User: The target is an XRE family transcriptional regulator from Cyanophyceae.

Target sequence: MMSTHTLINLEQPKVGQLIRALRQEMQLTQEQFAGMVGVVFTTVNRWEKGHANPSPMALKIIAMKLDELGEKGRDLREKYDS

Starting antibody Fv, numbered sequentially along each chain: VH: EVQLVQSGAEVKKPGSSVKVSCKASGGTFGNYLESWVRQAPGQGLEWMGVIISLRGGTNYAQKFQGRVTITADESTSTAYMELSSLRSEDTAVYYCARQIFDDDGDESVIYWGQGTLVTVSS VL: NFMLTQPHSVSESPGKTVTISCTRSSGNTGWPDFQWYQQRPGSAPTTVIYDNNKRASGVPDRFSGSIDSSSNSASLTISGLKTEDEADYYCQSWDYDNIYAVFGGGTKLTVL

In silico complex, binder last:
Amino acid sequence: MMSTHTLINLEQPKVGQLIRALRQEMQLTQEQFAGMVGVVFTTVNRWEKGHANPSPMALKIIAMKLDELGEKGRDLREKYDS
Amino acid sequence: EVQLVQSGAEVKKPGSSVKVSCKASGGTFGNYLESWVRQAPGQGLEWMGVIISLRGGTNYAQKFQGRVTITADESTSTAYMELSSLRSEDTAVYYCARQIFDDDGDESVIYWGQGTLVTVSS
Amino acid sequence: NFMLTQPHSVSESPGKTVTISCTRSSGNTGWPDFQWYQQRPGSAPTTVIYDNNKRASGVPDRFSGSIDSSSNSASLTISGLKTEDEADYYCQSWDYDNIYAVFGGGTKLTVL
Repeated sequence: MMSTHTLINLEQPKVGQLIRALRQEMQLTQEQFAGMVGVVFTTVNRWEKGHANPSPMALKIIAMKLDELGEKGRDLREKYDS
Repeated sequence: EVQLVQSGAEVKKPGSSVKVSCKASGGTFGNYLESWVRQAPGQGLEWMGVIISLRGGTNYAQKFQGRVTITADESTSTAYMELSSLRSEDTAVYYCARQIFDDDGDESVIYWGQGTLVTVSS
Repeated sequence: NFMLTQPHSVSESPGKTVTISCTRSSGNTGWPDFQWYQQRPGSAPTTVIYDNNKRASGVPDRFSGSIDSSSNSASLTISGLKTEDEADYYCQSWDYDNIYAVFGGGTKLTVL
């Protein structure tokens, strides 16, 4: 099910913090997360540090992964996207 | 302790190629950027290119494009730099420098190899 | 691509403080990401500062790094200078969008 809760308005530093929290909840390294999203690991590192913004496509994948986590994903959204 | 150990000194003739190895040992985990940097006698450090771990690819300084190839063998934790069509001005010490990221990317320490002298003379 | 400009040499007396500058030639190309390397004669470089201001393991706390976004520059500051600090110092910065590293020309530090 596609998420109706887009991350399009979430800016740095909060979007990077959300990405890190999601990745850690999934127990993934930055490289493993990068593979999942289709980028190189340095791109994820820059997102998490607030040094770059995720593309719209990357945000879409991240939103889908948050939805797959159910309640935990909702908790993460509430913490960072509010 | 991470250590980068490079292959030994080489003497080459103009027009030939050289391939220098750089083996990482001790605590080398996850992702890295590995630069190859050279230093001609009495000169500064000159960046040649980089390889990014795990399908990140390579990029080369324009000066070396077409002559340098950087590769890595993850199973042996060894990277290689090959420079072709050697000239006398390629005489230099060649260094590998690996920036190693921990799993969360909070630490990104750079380690240097000991250097490999390549002498190009007729 | 950008260039990094360092002074060719600096000198200062033991016990004093020296600052070595490193200026990027172009405007803001993204978040600053500067490294500092020390190279003693006949030796390989070693990392002093990474990620703008973090000291590498074993580097004394009298070494510090800073950045100044308004002047597009970085600085290496060495306080309490010791004769053992005499070396060449290089700054380096990444262009992570293009995965490209740039080195400064190096600064020879003399401790008199």

Expert: All structures and binding effects discussed here are computed predictions, not experimental measurements.

User: What does tyrosine in place of heavy Ile52 do?

Expert: It is predicted to be neutral. In CDR-H2, the isoleucine rests against the target's Phe41, whereas tyrosine lies against neighbouring Val40, which light Ile99 now also meets. One hydrophobic contact seems to substitute for another. The starting antibody remains the working design.

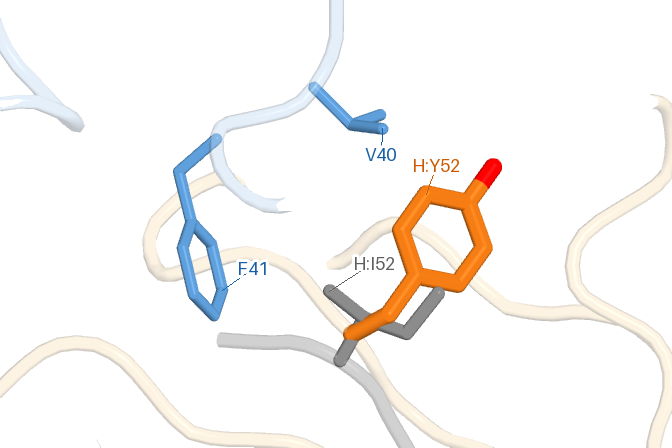
Tyrosine in place of heavy Ile52, with the old side chain gray, the new one orange, and target Val40 and Phe41 blue. These views use one predicted model apiece and draw its polar contacts as dashes; the text goes by what most predictions agree on, which may be fewer bonds.

User: What about threonine in place of heavy Gly56?

Expert: Computed binding goes down, so glycine stays. This CDR-H2 residue only grazes the target's Val40, and the mutant has no reliable bound structure. A branched side chain may not fit, or the loop may need glycine's backbone freedom.

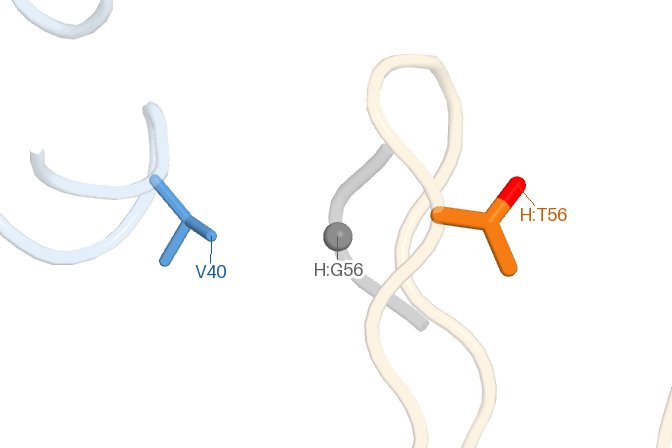
Threonine in place of heavy Gly56, shown with target Val40.

User: And serine in place of heavy Asp104?

Expert: This design is predicted to bind more weakly and is set aside. The aspartate, in CDR-H3, forms a salt bridge with the target's Arg23, while its backbone hydrogen-bonds to target Arg20 and Gln30. How the serine version sits is uncertain, but losing a negative charge beside two arginines is a plausible cost.

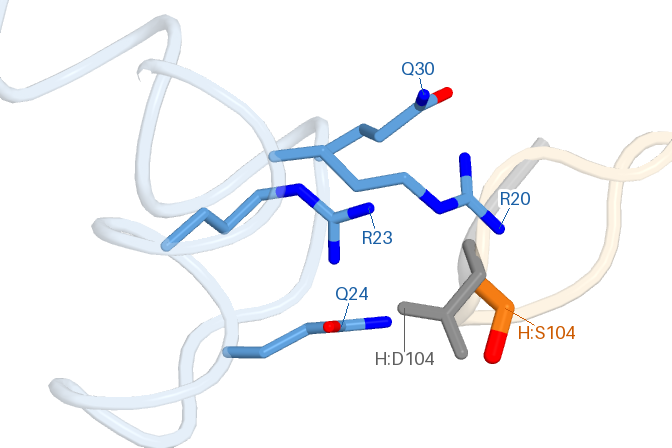
Serine in place of heavy Asp104, with target Arg20, Arg23, Gln24 and Gln30.

User: How does glutamine in place of light Asp51 fare?

Expert: Computed binding is about the same, and aspartate is retained. Its salt bridge from CDR-L2 to the target's Lys49 gives way to a faint glutamine contact. Meanwhile, the backbone of heavy Gly105 gains a hydrogen bond to that lysine, which may compensate.

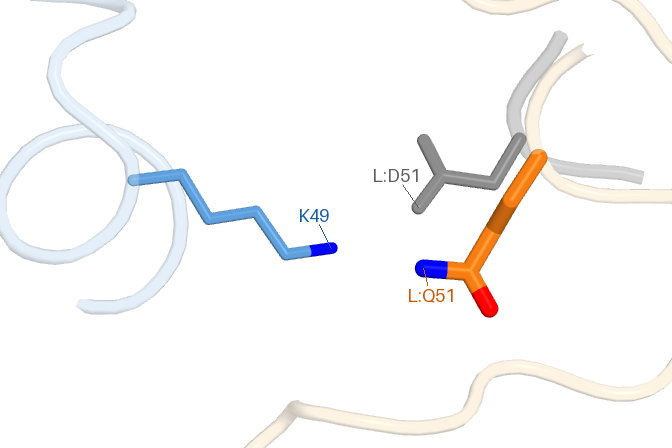
Glutamine in place of light Asp51, shown with target Lys49.

User: What happens with asparagine in place of light Asp97?

Expert: The mutation is predicted to be neutral and is not kept. The CDR-L3 aspartate pairs with the target's Arg46, whereas uncharged asparagine finds no lasting partner. Elsewhere, light Asp33 and Tyr96 gain contact with target His51, and heavy Ile52 loses target Phe41. The salt bridge appears dispensable, at least with these adjustments.

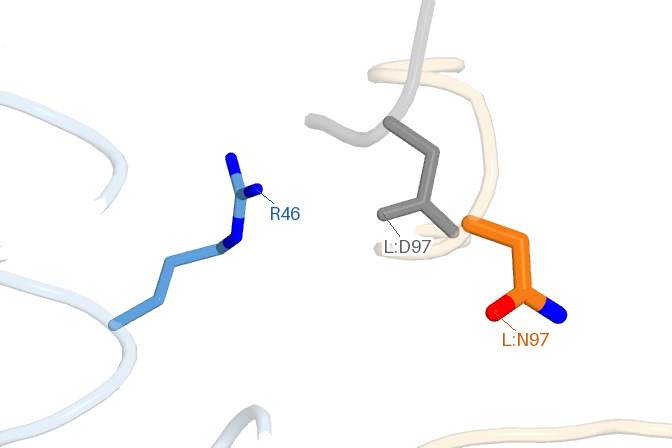
Asparagine in place of light Asp97, shown with target Arg46.

User: And tryptophan in place of light Asp97?

Expert: That is predicted to be strongly deleterious, so the working design stands. No dependable bound arrangement shows what replaces the salt bridge to target Arg46. Since asparagine removes the same charge without a clear penalty, tryptophan's bulk or hydrophobicity is the likelier cause.

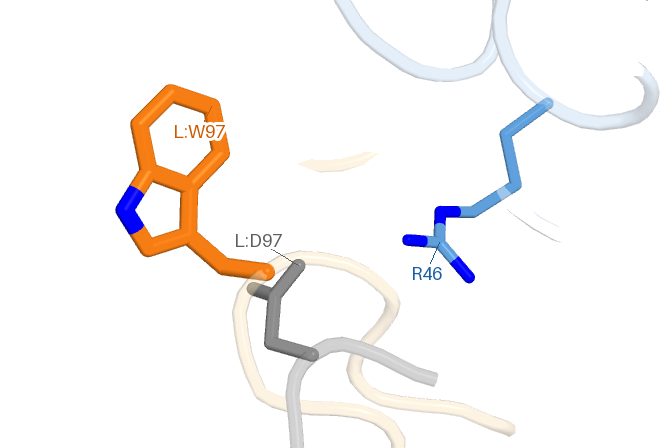
Tryptophan in place of light Asp97, shown with target Arg46.

User: What does asparagine in place of heavy Asp103 do?

Expert: Computed binding holds level, and aspartate stays. Either residue at this CDR-H3 position lies against the target's Thr29 and makes a backbone-to-backbone hydrogen bond with its Gln30, contacts that need no charge. Target Lys49 also trades its salt bridge with light Asp51 for a hydrogen bond to the heavy Gly105 backbone.

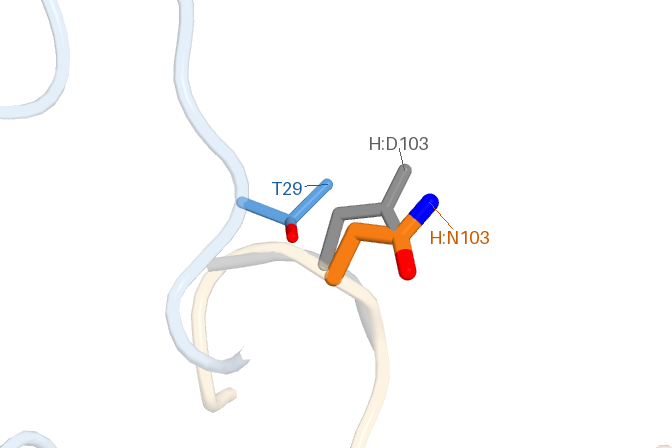
Asparagine in place of heavy Asp103, shown with target Thr29.

User: How about leucine in place of heavy Asp104?

Expert: It is predicted to destabilize the complex and is dropped. Leucine cannot reproduce the salt bridge to target Arg23, and its placement is too uncertain to say whether the backbone hydrogen bonds survive. With both a small polar residue and a hydrophobic one falling short, the negative charge probably matters.

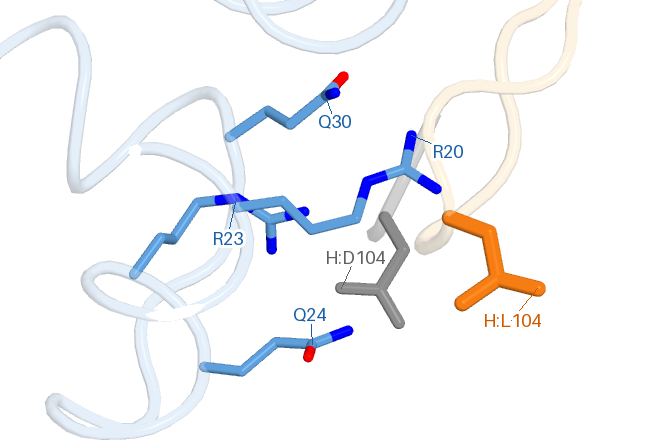
Leucine in place of heavy Asp104, with target Arg20, Arg23, Gln24 and Gln30.

User: What follows from methionine in place of light Tyr96?

Expert: The predicted effect is neutral, so tyrosine remains. Both side chains lean on the target's Arg46 from CDR-L3, and the methionine's backbone adds a hydrogen bond to it. This suggests the contact does not require an aromatic ring.

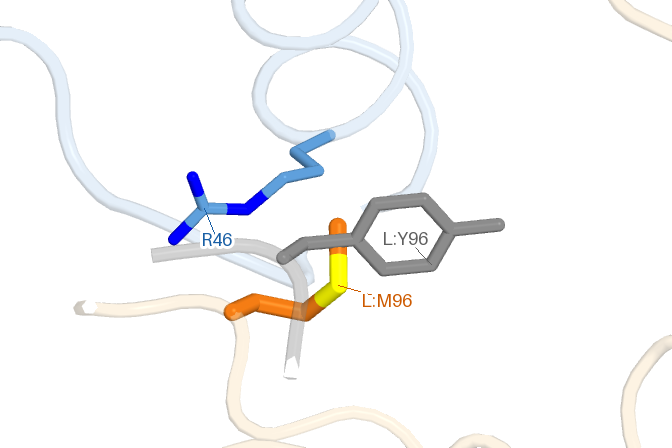
Methionine in place of light Tyr96, shown with target Arg46.

User: And glutamine in place of light Ile99?

Expert: This is predicted to bind more tightly and becomes the working design. The CDR-L3 isoleucine only brushes the target's Thr42, and glutamine makes similarly marginal contact with its Val40. Further away, heavy Arg55 gains a hydrogen bond to the backbone of target Glu31, while light Lys54 approaches target Lys49, a potentially repulsive pairing. The local contacts do not explain the gain, which may be indirect.

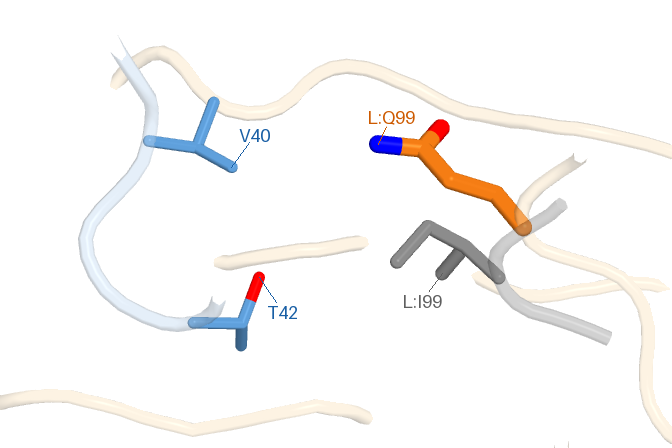
Glutamine in place of light Ile99, with target Val40 and Thr42.

User: What about glutamine in place of heavy Asn31?

Expert: Computed binding goes up, and the mutation joins light Gln99 in the working design. Glutamine keeps this CDR-H1 position's contacts with the target's Glu31 and Phe41 and adds a hydrogen bond to the Glu31 backbone, perhaps because its amide reaches one carbon further.

Other contacts shift too. Heavy Ser53 gains a hydrogen bond to target Glu31, as heavy Arg55 loses its hydrogen bond and salt bridge there. Heavy Leu33 and Asp104 settle against target Phe41 and Arg20, respectively, and heavy Phe101 leaves target Asn45.

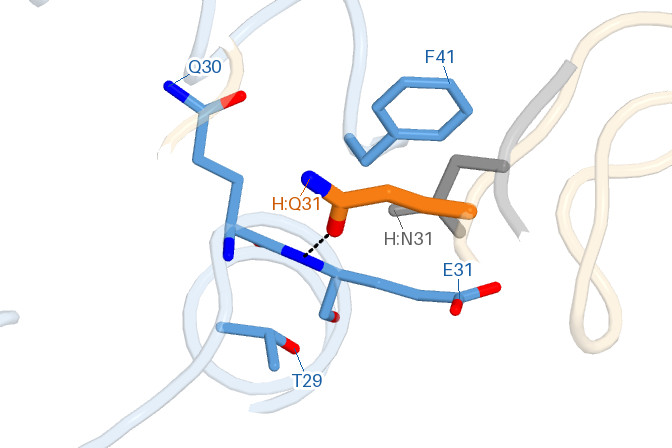
Glutamine in place of heavy Asn31, with target Thr29, Gln30, Glu31 and Phe41.

User: How does glycine in place of heavy Leu54 fare?

Expert: It is predicted to stabilize the complex and is carried forward with both glutamines. The CDR-H2 leucine presses against the target's Glu31 and hydrogen-bonds to it through its backbone. Glycine hardly reaches that residue, and heavy Leu33 loses contact with target Phe41. These losses do not account for the improvement. Glycine might relax the loop or spare a charged glutamate a greasy neighbour.

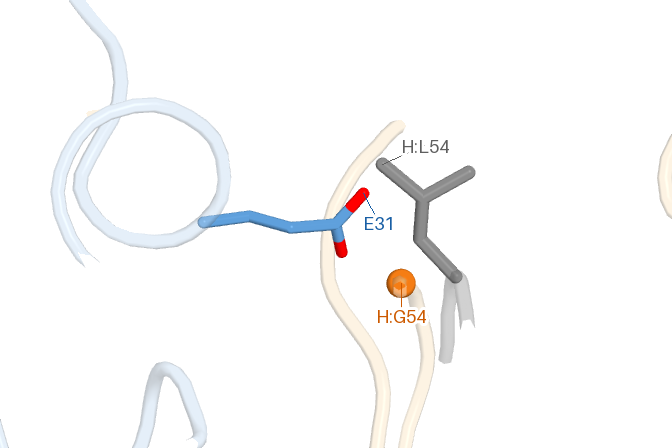
Glycine in place of heavy Leu54, shown with target Glu31.

User: What does lysine in place of heavy Arg55 do?

Expert: Computed binding is essentially unchanged, so arginine stays. In the working design, this CDR-H2 residue only skims the target's Gly35, and lysine makes no consistent contact. The swap preserves the charge and seems to have little to disturb.

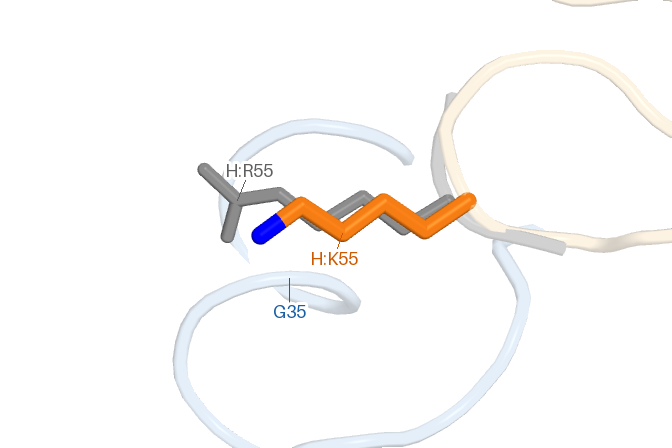
Lysine in place of heavy Arg55, shown with target Gly35.

User: And asparagine in place of heavy Tyr32?

Expert: It is predicted to be neutral and is not adopted. Both residues sit in CDR-H1 at the very edge of contact with the target's Phe41, so the tyrosine ring probably contributes little there.

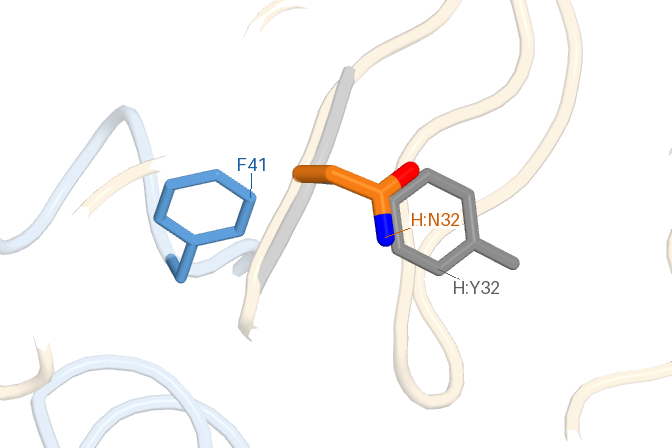
Asparagine in place of heavy Tyr32, shown with target Phe41.

User: What happens with methionine in place of heavy Ile52?

Expert: The design is predicted to bind about as tightly, and isoleucine is retained. Both side chains cover the target's Val40 and Phe41, and heavy Arg55 picks up a contact with target Gly38. Together with the earlier tyrosine result, this suggests the patch accepts several hydrophobic shapes.

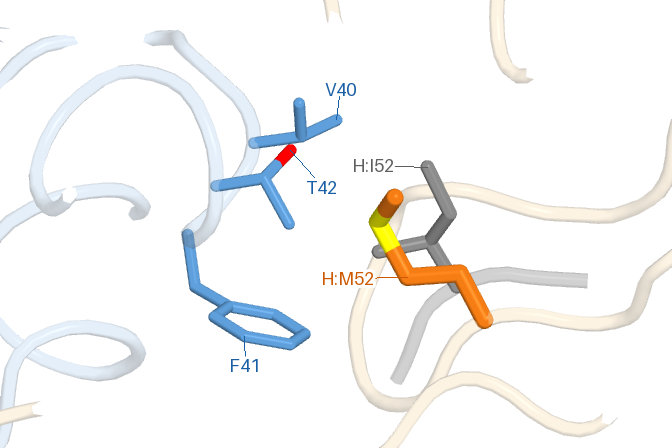
Methionine in place of heavy Ile52, with target Val40, Phe41 and Thr42.

User: Which design comes out best overall?

Expert: The one combining light Gln99, heavy Gln31 and heavy Gly54, which is predicted to bind far more tightly than the starting antibody.

Its sequence is: VH: EVQLVQSGAEVKKPGSSVKVSCKASGGTFGQYLESWVRQAPGQGLEWMGVIISGRGGTNYAQKFQGRVTITADESTSTAYMELSSLRSEDTAVYYCARQIFDDDGDESVIYWGQGTLVTVSS VL: NFMLTQPHSVSESPGKTVTISCTRSSGNTGWPDFQWYQQRPGSAPTTVIYDNNKRASGVPDRFSGSIDSSSNSASLTISGLKTEDEADYYCQSWDYDNQYAVFGGGTKLTVL

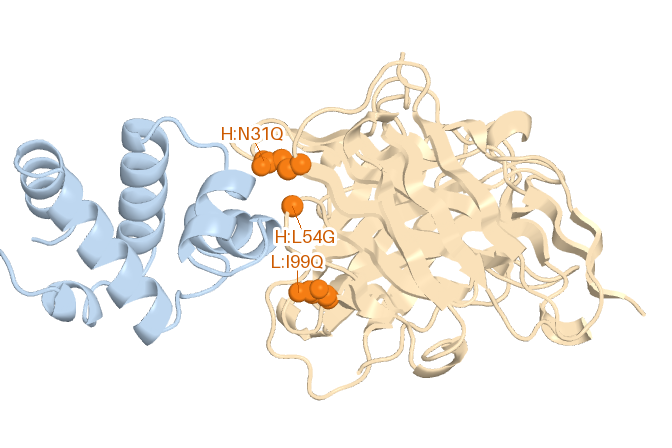
The whole final complex, with the target pale blue, the binder pale orange and the side chains that differ from the start as orange spheres.

User: What does this target want from a binder?

Expert: The predictions favor acidic CDR-H3 residues facing the target's helical arginines, with heavy Asp104 meeting Arg23 and heavy Asp106 meeting Arg20, though only Asp104 is probed by mutation. Heavy Asp103 and Gly105 add backbone hydrogen bonds to target Gln30 and Asn45, respectively, and position 103 need not be charged.

Around target Gln30 and Glu31, they favor hydrogen-bonding partners: heavy Gln31 reaches both backbones, and heavy Ser53 bonds to the glutamate. Glycine is preferred over leucine at heavy 54, and glutamine over isoleucine at light 99, for reasons the contacts leave open.

Target Val40 and Phe41 suit a sizeable hydrophobic side chain at heavy 52, with heavy Phe101 also against Phe41. Light Trp31 covers target His51, and light Tyr96, where methionine is tolerated, covers target Thr42 and Arg46. The starting salt bridges from light Asp51 and Asp97 appear optional.

The predictions disfavor giving up the charge at heavy 104, replacing heavy Gly56 with threonine and, most strongly, placing bulky tryptophan at light 97.